# Designing a minibinder against the toxin RelE

The target was the addiction module toxin RelE from Yersiniaceae.

Target sequence: MYDVTVLPAAQKELRKLPMPLYVSLVDAIEELEFHGPALQDPQVRYVGNGMREVRVTTQDGLGRAFYFFMQGRRIYVVHILHKKTAKTPRQDLELAIERMKNIKRNEYERC

Starting binder sequence: STAELRKDGFEHYAEMFVKEYPEHEEKVKELGRKFMAAYNKAIAEPEPTREGYAAIFKNLVALEYFIQEVKAQ

In silico complex, binder last:
Amino acid sequence: MYDVTVLPAAQKELRKLPMPLYVSLVDAIEELEFHGPALQDPQVRYVGNGMREVRVTTQDGLGRAFYFFMQGRRIYVVHILHKKTAKTPRQDLELAIERMKNIKRNEYERC
Amino acid sequence: STAELRKDGFEHYAEMFVKEYPEHEEKVKELGRKFMAAYNKAIAEPEPTREGYAAIFKNLVALEYFIQEVKAQ
Repeated sequence: MYDVTVLPAAQKELRKLPMPLYVSLVDAIEELEFHGPALQDPQVRYVGNGMREVRVTTQDGLGRAFYFFMQGRRIYVVHILHKKTAKTPRQDLELAIERMKNIKRNEYERC
Repeated sequence: STAELRKDGFEHYAEMFVKEYPEHEEKVKELGRKFMAAYNKAIAEPEPTREGYAAIFKNLVALEYFIQEVKAQ
């Protein structure tokens, strides 16, 4: 299994979802725990800079979780997005990348 | 863990629902007891299991379906 950390900021974003999206996204995050890199298309898209997104669809729209891998079987979920359109807004991608860079910087400084 | 996320989700959405629909509080408490029984059994295992996690998930979905049913009326 993989060790998945959902950042506190991402947990707050997750709580703002309609319940069907919350349930579906947590189910998708559980699949990351069991499968890690084996979780692939069509659920997963590569969004650059080592960042991936997993997508779920419900009657309440699209839910997306942005995540990346760290060494030692670790996964960080850094941002949760609820959009009614398929296209990822630039702001949300930039926020996810910024959070990822902060995590990687902190890991590097501890070494 | 996703088990903790599901517990947090159950508590959050149950609280929001009972606040809006207090007449359903007893049913939500019943669903909560079933959820917590599954949750406590699953986390008592030395390692996470698919079966334990599936039991937690099933009880979270039961709350989701109940909420949807009430709101569709």

All structures and outcomes here were computed, and none was confirmed by experiment.

## Helix 3 and the target's Phe34 and Met19

Round 1 combined Asp8Ala and Arg50Lys in the binder. Asp8 only grazed target Tyr22, while Arg50 formed salt bridges with target Glu30 and Glu31, lay against Phe34 and hydrogen-bonded to His35. The variant was predicted to bind about as well as the reference, the best design so far, which here was the starting sequence. Lys50 kept all but the Glu30 bridge, suggesting that this bridge was dispensable. Mutations were carried forward only when they improved on the reference, so both were dropped.

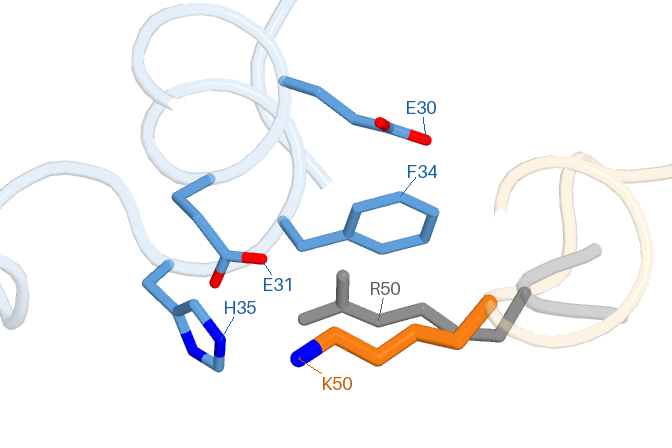
Arg50Lys beside target Glu30, Glu31, Phe34 and His35, with the old side chain gray, the new one orange and target residues blue. Only one of the repeated predictions is pictured each time, with dashes for its possible hydrogen bonds; some don't hold up in repeat predictions, and the text doesn't count them.

Round 2 paired Glu64Arg with Gln68Glu. Glu64 rested on target Met19 and Pro20, and Gln68 brushed Pro20 and Gln59. Predicted affinity was essentially unchanged. Both new residues kept those contacts, so charge seemed to matter little here.

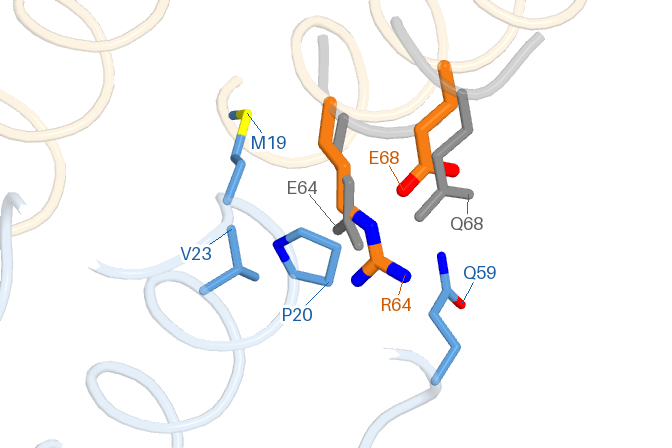
Glu64Arg and Gln68Glu near target Met19, Pro20, Val23 and Gln59.

Round 3 joined Leu63Trp to Glu64Arg. Both original residues touched target Met19, and Glu64 also met Pro20. The binder was expected to bind far less tightly. Trp63 and Arg64 still reached Met19, now joined by binder Ile67, but Arg64 missed Pro20 and binder Leu60 lost target Met19 and Val23. The bulky indole may have displaced the helix, although it was not tested alone.

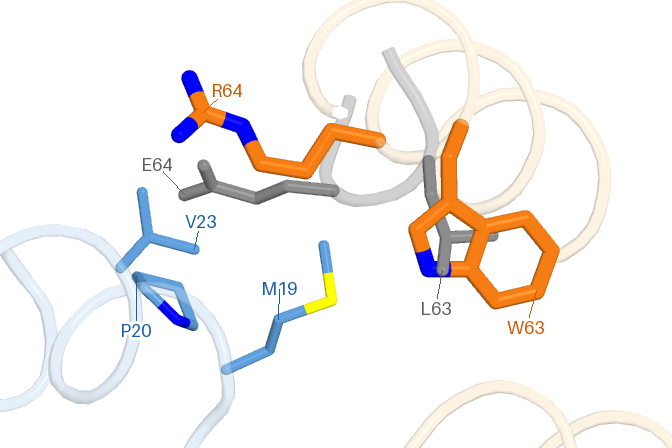
Leu63Trp and Glu64Arg with target Met19, Pro20 and Val23.

Round 4 made Leu63Phe alone, replacing the same leucine against target Met19. The prediction flagged it as probably neutral for affinity. Phe63 retained that contact, so the site apparently had room for a phenyl ring without profiting from it.

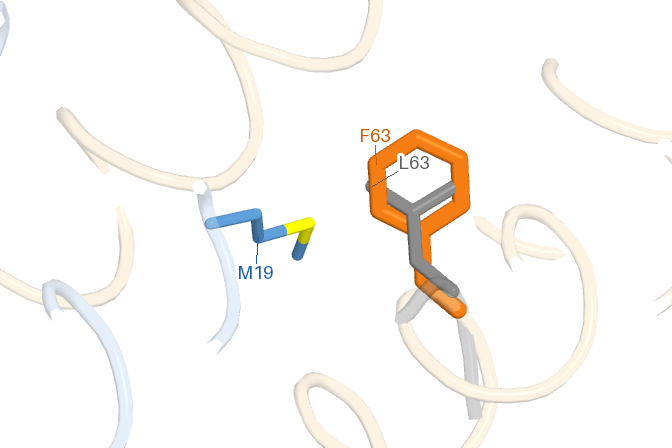
Leu63Phe beside target Met19.

## The two ends of the interface

Round 5 introduced Thr2Arg in helix 1, where the threonine lay against target Ile29 and Glu30 and hydrogen-bonded to Glu33. The variant was modelled to be about as good a binder as the reference. Arg2 leaned on Glu33 and formed a salt bridge with it, perhaps offsetting the lost packing against Ile29 and Glu30.

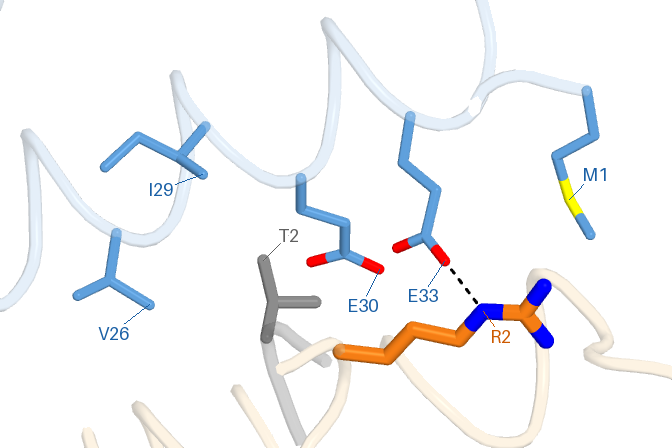
Thr2Arg with target Ile29, Glu30 and Glu33.

Round 6 tried Glu64Leu at the contact with target Met19 and Pro20. Computed affinity stayed about level. Leu64 kept both partners and added Val23, while binder Leu60 lost target Met19 and binder Leu5 lost target Gln11. The gains and losses may have cancelled.

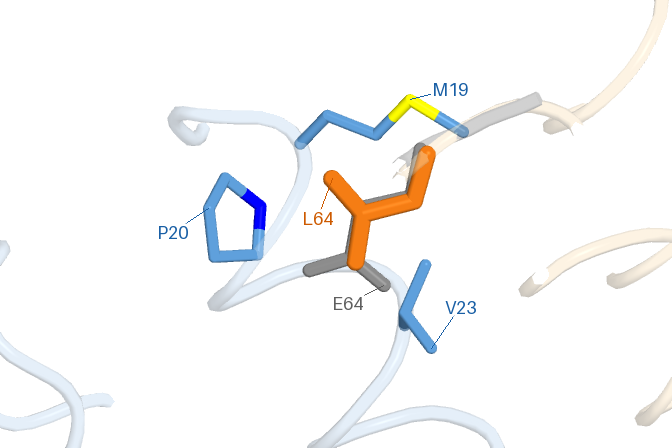
Glu64Leu near target Met19, Pro20 and Val23.

Round 7 combined Leu63Phe, against target Met19, with Gln68Lys, at the fringe of target Pro20 and Gln59. The binder was expected to hold about as tightly as before. Phe63 stayed on Met19 and Lys68 only skimmed Gln59, probably too peripheral a contact to matter.

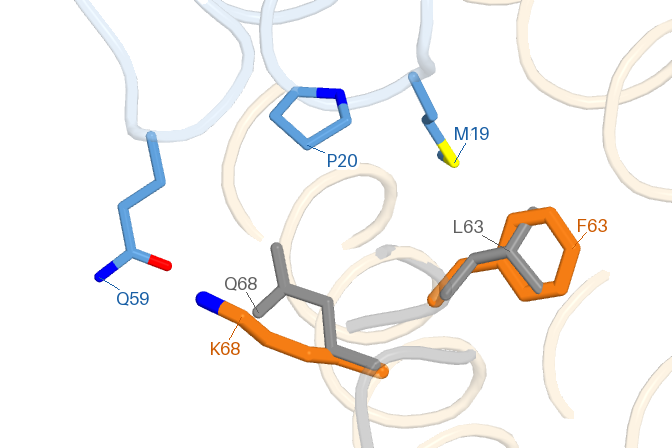
Leu63Phe and Gln68Lys with target Met19, Pro20 and Gln59.

## Helix 1 along the target's Arg15 and Tyr22

Round 8 brought His12Gln and Gln68Met. His12 lay against target Arg15 and hydrogen-bonded to its backbone, while Gln68 grazed target Pro20 and Gln59. The prediction indicated little effect on affinity. Gln12 reproduced both interactions, suggesting that an amide could stand in for the imidazole. Met68 brushed only Gln59, and binder Glu64 lost its contact with Pro20.

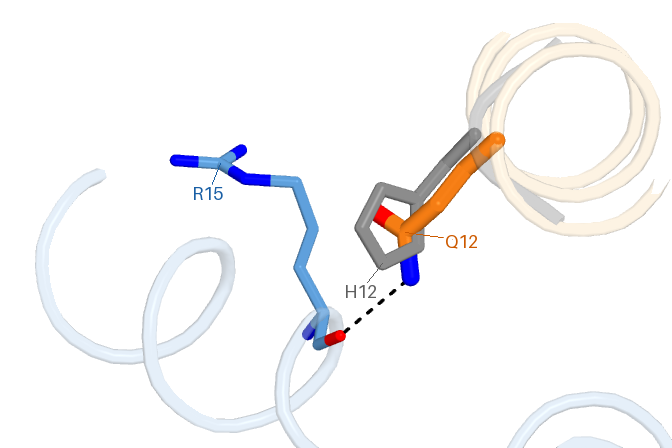
His12Gln beside target Arg15.

Round 9 tested Tyr13Glu. The tyrosine hydrogen-bonded to the backbone of target Leu17 and nestled against Met19 and Tyr22. The variant was predicted to be a far worse binder than the reference. It could not be placed reliably on the target, so no new contacts could be read. A short, charged side chain presumably could not replace an aromatic ring among these hydrophobic neighbours.

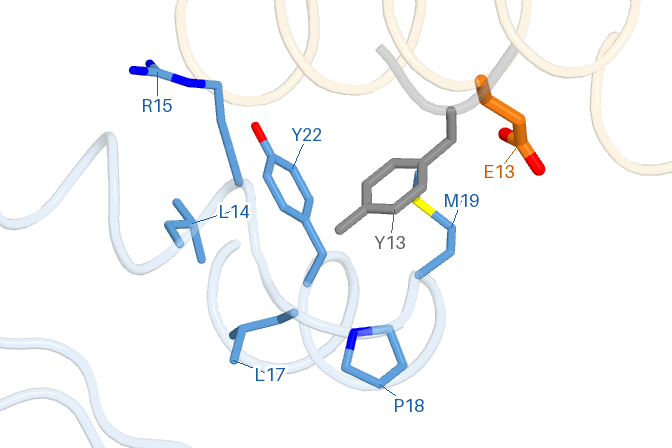
Tyr13Glu with target Leu17, Pro18, Met19 and Tyr22.

Round 10 paired Leu5Ala with Thr49Ala. Leu5 touched target Val6, Gln11 and Val26, and its backbone hydrogen-bonded to Tyr22; Thr49, in a binder loop, scarcely reached target Phe34. Predicted affinity was reduced. Ala5 kept only the backbone bond, Ala49 remained marginal, and binder Leu60 lost target Met19. New contacts from binder Ser1 and Thr2 to target Val4, and from binder Asp8 to target Gln11, apparently did not compensate. Lost leucine packing was a plausible cause, though the mutations were not separated.

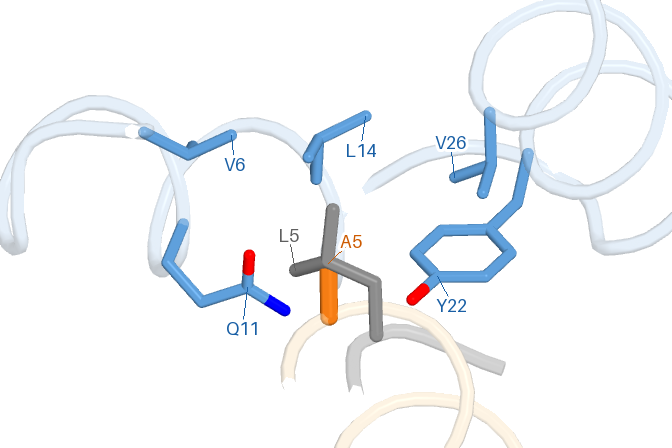
Leu5Ala among target Val6, Gln11, Tyr22 and Val26.

## Helix 3 across the target's Val23 and Glu30

Round 11 made Glu64Ile, again over target Met19 and Pro20. The binder was expected to bind less tightly. Ile64 touched Met19 and Val23 but not Pro20, and binder Leu60 lost Met19. Each loss had been tolerated separately, in rounds 8 and 6, so neither alone explained the result. Isoleucine branches close to the backbone and may have fitted this helical site less well than leucine.

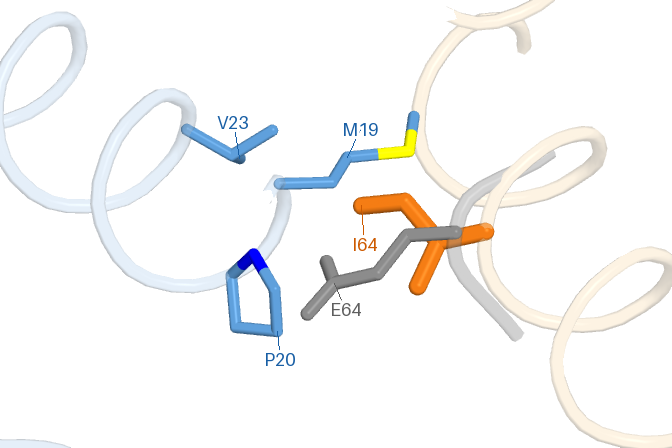
Glu64Ile near target Met19, Pro20 and Val23.

Round 12 introduced Leu60Phe, where the leucine sat against target Met19 and Val23. The calculation flagged no clear change in affinity. Phe60 kept both and also reached target Tyr22, but leucine perhaps already covered this hydrophobic patch adequately.

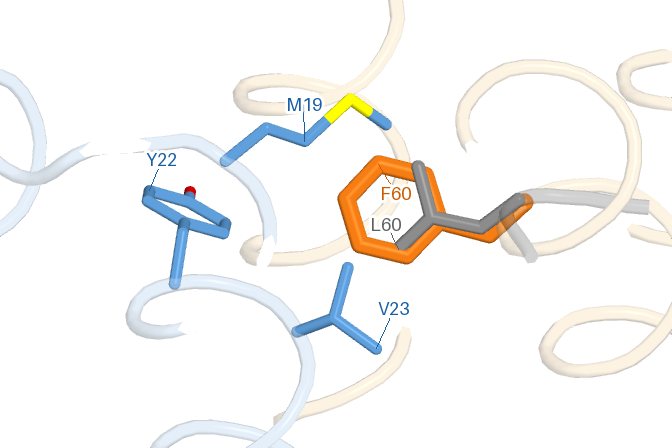
Leu60Phe with target Met19, Tyr22 and Val23.

Round 13 tried Tyr53Leu, replacing a ring that rested on target Glu30 and Phe34. The variant was predicted to bind about as well as the reference. Leu53 held both contacts, although binder Leu5 lost target Gln11. Packing at position 53 apparently did not require an aromatic ring.

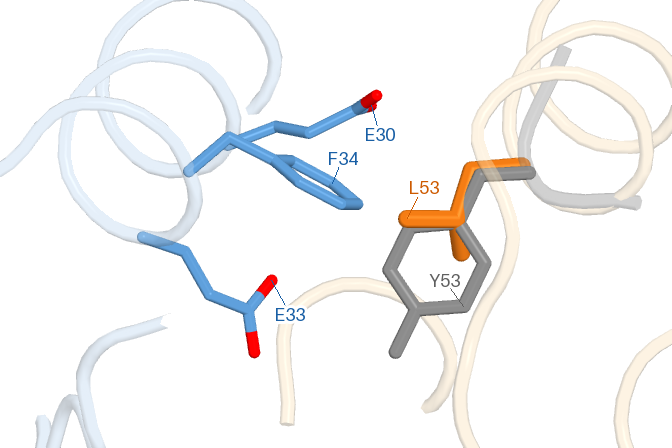
Tyr53Leu beside target Glu30, Glu33 and Phe34.

Round 14 combined Arg50Asn and Glu64Arg. Arg50 engaged target Glu30, Glu31, Phe34 and His35, and Glu64 touched target Met19 and Pro20. Modelled affinity was about the same. Arg64 preserved its position's packing, whereas Asn50 lost the salt bridges and hydrogen bond and merely brushed Phe34. Salt bridges can contribute little when water solvates the separated charges nearly as well, which may have applied here.

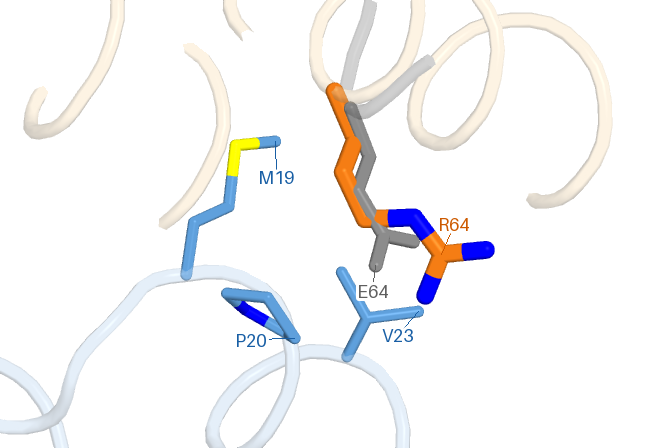
Glu64Arg near target Met19, Pro20 and Val23.

## The binder's N-terminus and the target's Glu33

Round 15 brought Ser1Tyr and Leu5Ile. Ser1 grazed target Glu33, while Leu5 touched target Val6, Gln11 and Val26 and bonded through its backbone to Tyr22. The pair was expected to loosen binding. Tyr1 made only glancing contacts, and Ile5 kept all its partners but Val26. Binder Thr2 lost target Ile29, and binder Gly9 lost its bond to Tyr22. Binder Arg6, Tyr13 and Tyr53 gained interactions with target Glu30, Arg15 and Glu33, respectively. Helix 1 may have shifted unfavorably, though neither mutation could be singled out.

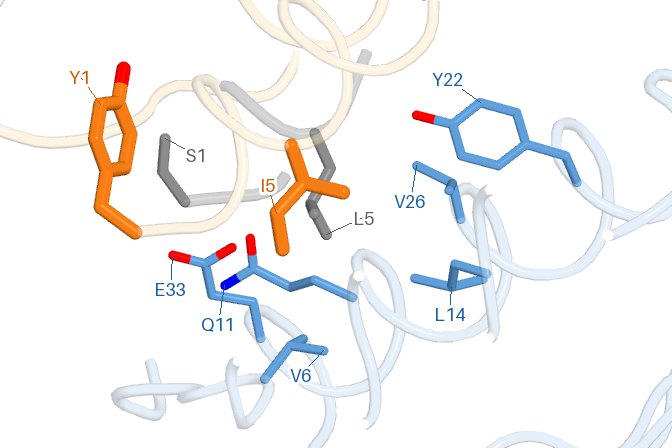
Ser1Tyr and Leu5Ile with target Val6, Gln11, Tyr22, Val26 and Glu33.

Round 16 tested Thr2Val, exchanging a hydroxyl for a methyl in the residue that touched target Ile29 and Glu30 and hydrogen-bonded to Glu33. The prediction flagged an affinity gain, and this variant became the reference. Val2 lay against all three residues and bonded to Glu33 through its backbone, while binder Tyr53 gained a hydrogen bond to Glu33. A nonpolar side chain of similar shape probably suited Ile29 and the glutamates' carbon stems better.

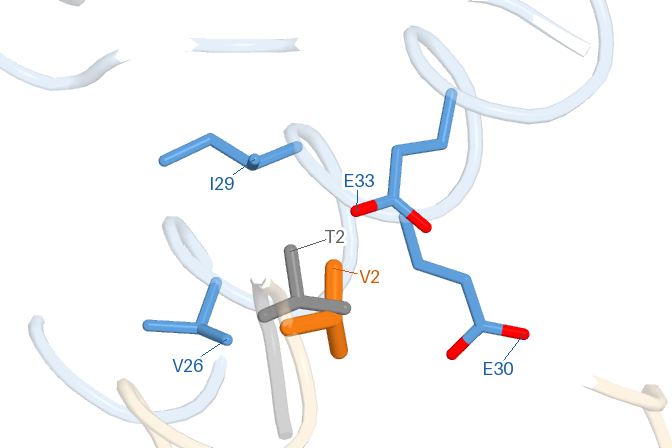
Thr2Val among target Val26, Ile29, Glu30 and Glu33.

Round 17 applied Val2Thr and Leu5Ile to the new reference. There, Val2 touched target Ile29, Glu30 and Glu33, while Leu5 touched target Val26 and Ile29 and bonded to Tyr22. The variant was predicted to be a worse binder, so Val2 and Leu5 stayed. Thr2 met target Val4, Ile29 and Glu33, and Ile5 kept the Tyr22 bond but moved to Val6 and Gln11. Binder Arg50 lost its Glu30 bridge, and binder Leu60 lost target Met19. Reverting the valine could have sufficed, leaving isoleucine's share uncertain.

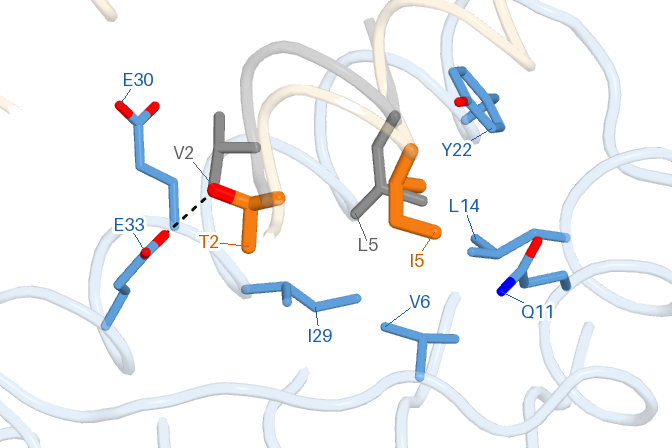
Val2Thr and Leu5Ile with target Val6, Gln11, Ile29, Glu30 and Glu33.

## The middle of helix 3

Round 18 combined Phe57Arg and Glu64Met. In the reference, Phe57 rested on target Val23, and Glu64 on target Met19 and Pro20. Predicted affinity improved, and both mutations were kept. Arg57 lay along target Asp27 and formed a salt bridge with it, while Met64 retained Met19 and Pro20. The new charge pair, the better hydrophobic match at position 64, or both could have been responsible.

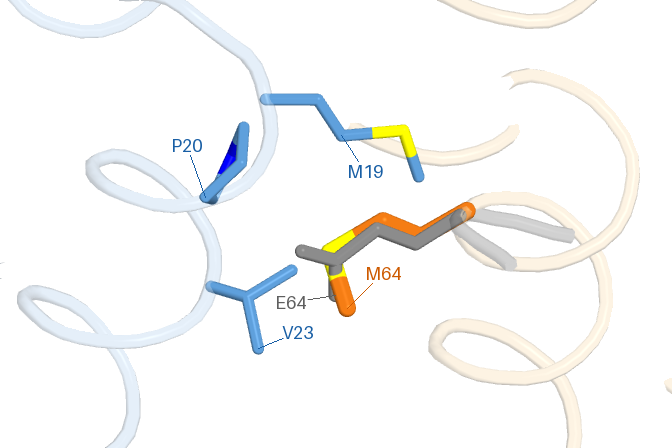
Glu64Met near target Met19, Pro20 and Val23.

## The whole interface

The best design carried Thr2Val, Phe57Arg and Glu64Met. Its interface was modelled with confidence, and it was predicted to bind far better than the starting design.

Final binder sequence: SVAELRKDGFEHYAEMFVKEYPEHEEKVKELGRKFMAAYNKAIAEPEPTREGYAAIRKNLVALMYFIQEVKAQ

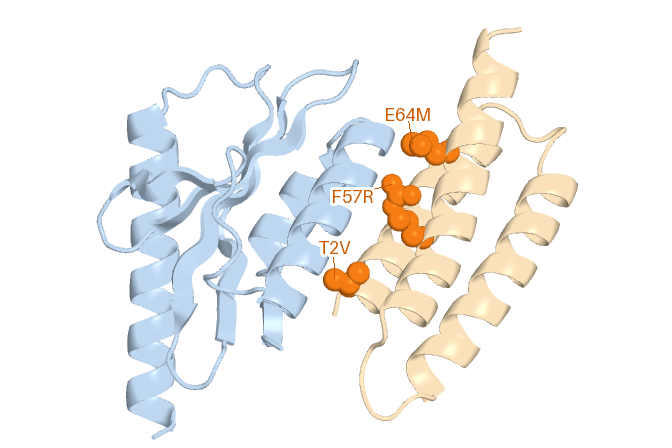
The final complex, with the target pale blue, the binder pale orange and side chains that differ from the start as orange spheres.

On binder helix 1, the predictions favored a small hydrophobic valine at position 2, leucine at 5 against target Val26 and Ile29, and tyrosine at 13 against target Met19 and Tyr22. Binder Arg6 bridged target Asp27 and Glu30 but was never varied.

On helix 3, they favored Arg57 facing target Asp27 together with Met64 over target Met19 and Pro20. Leucine or phenylalanine served at binder positions 60 and 63, and positions 50, 53 and 68 tolerated the substitutions tried.

The predictions argued against glutamate at binder position 13 and isoleucine at 64. They also disfavored designs with tryptophan at 63, or alanine or isoleucine at 5, although those residues were only tested alongside other mutations.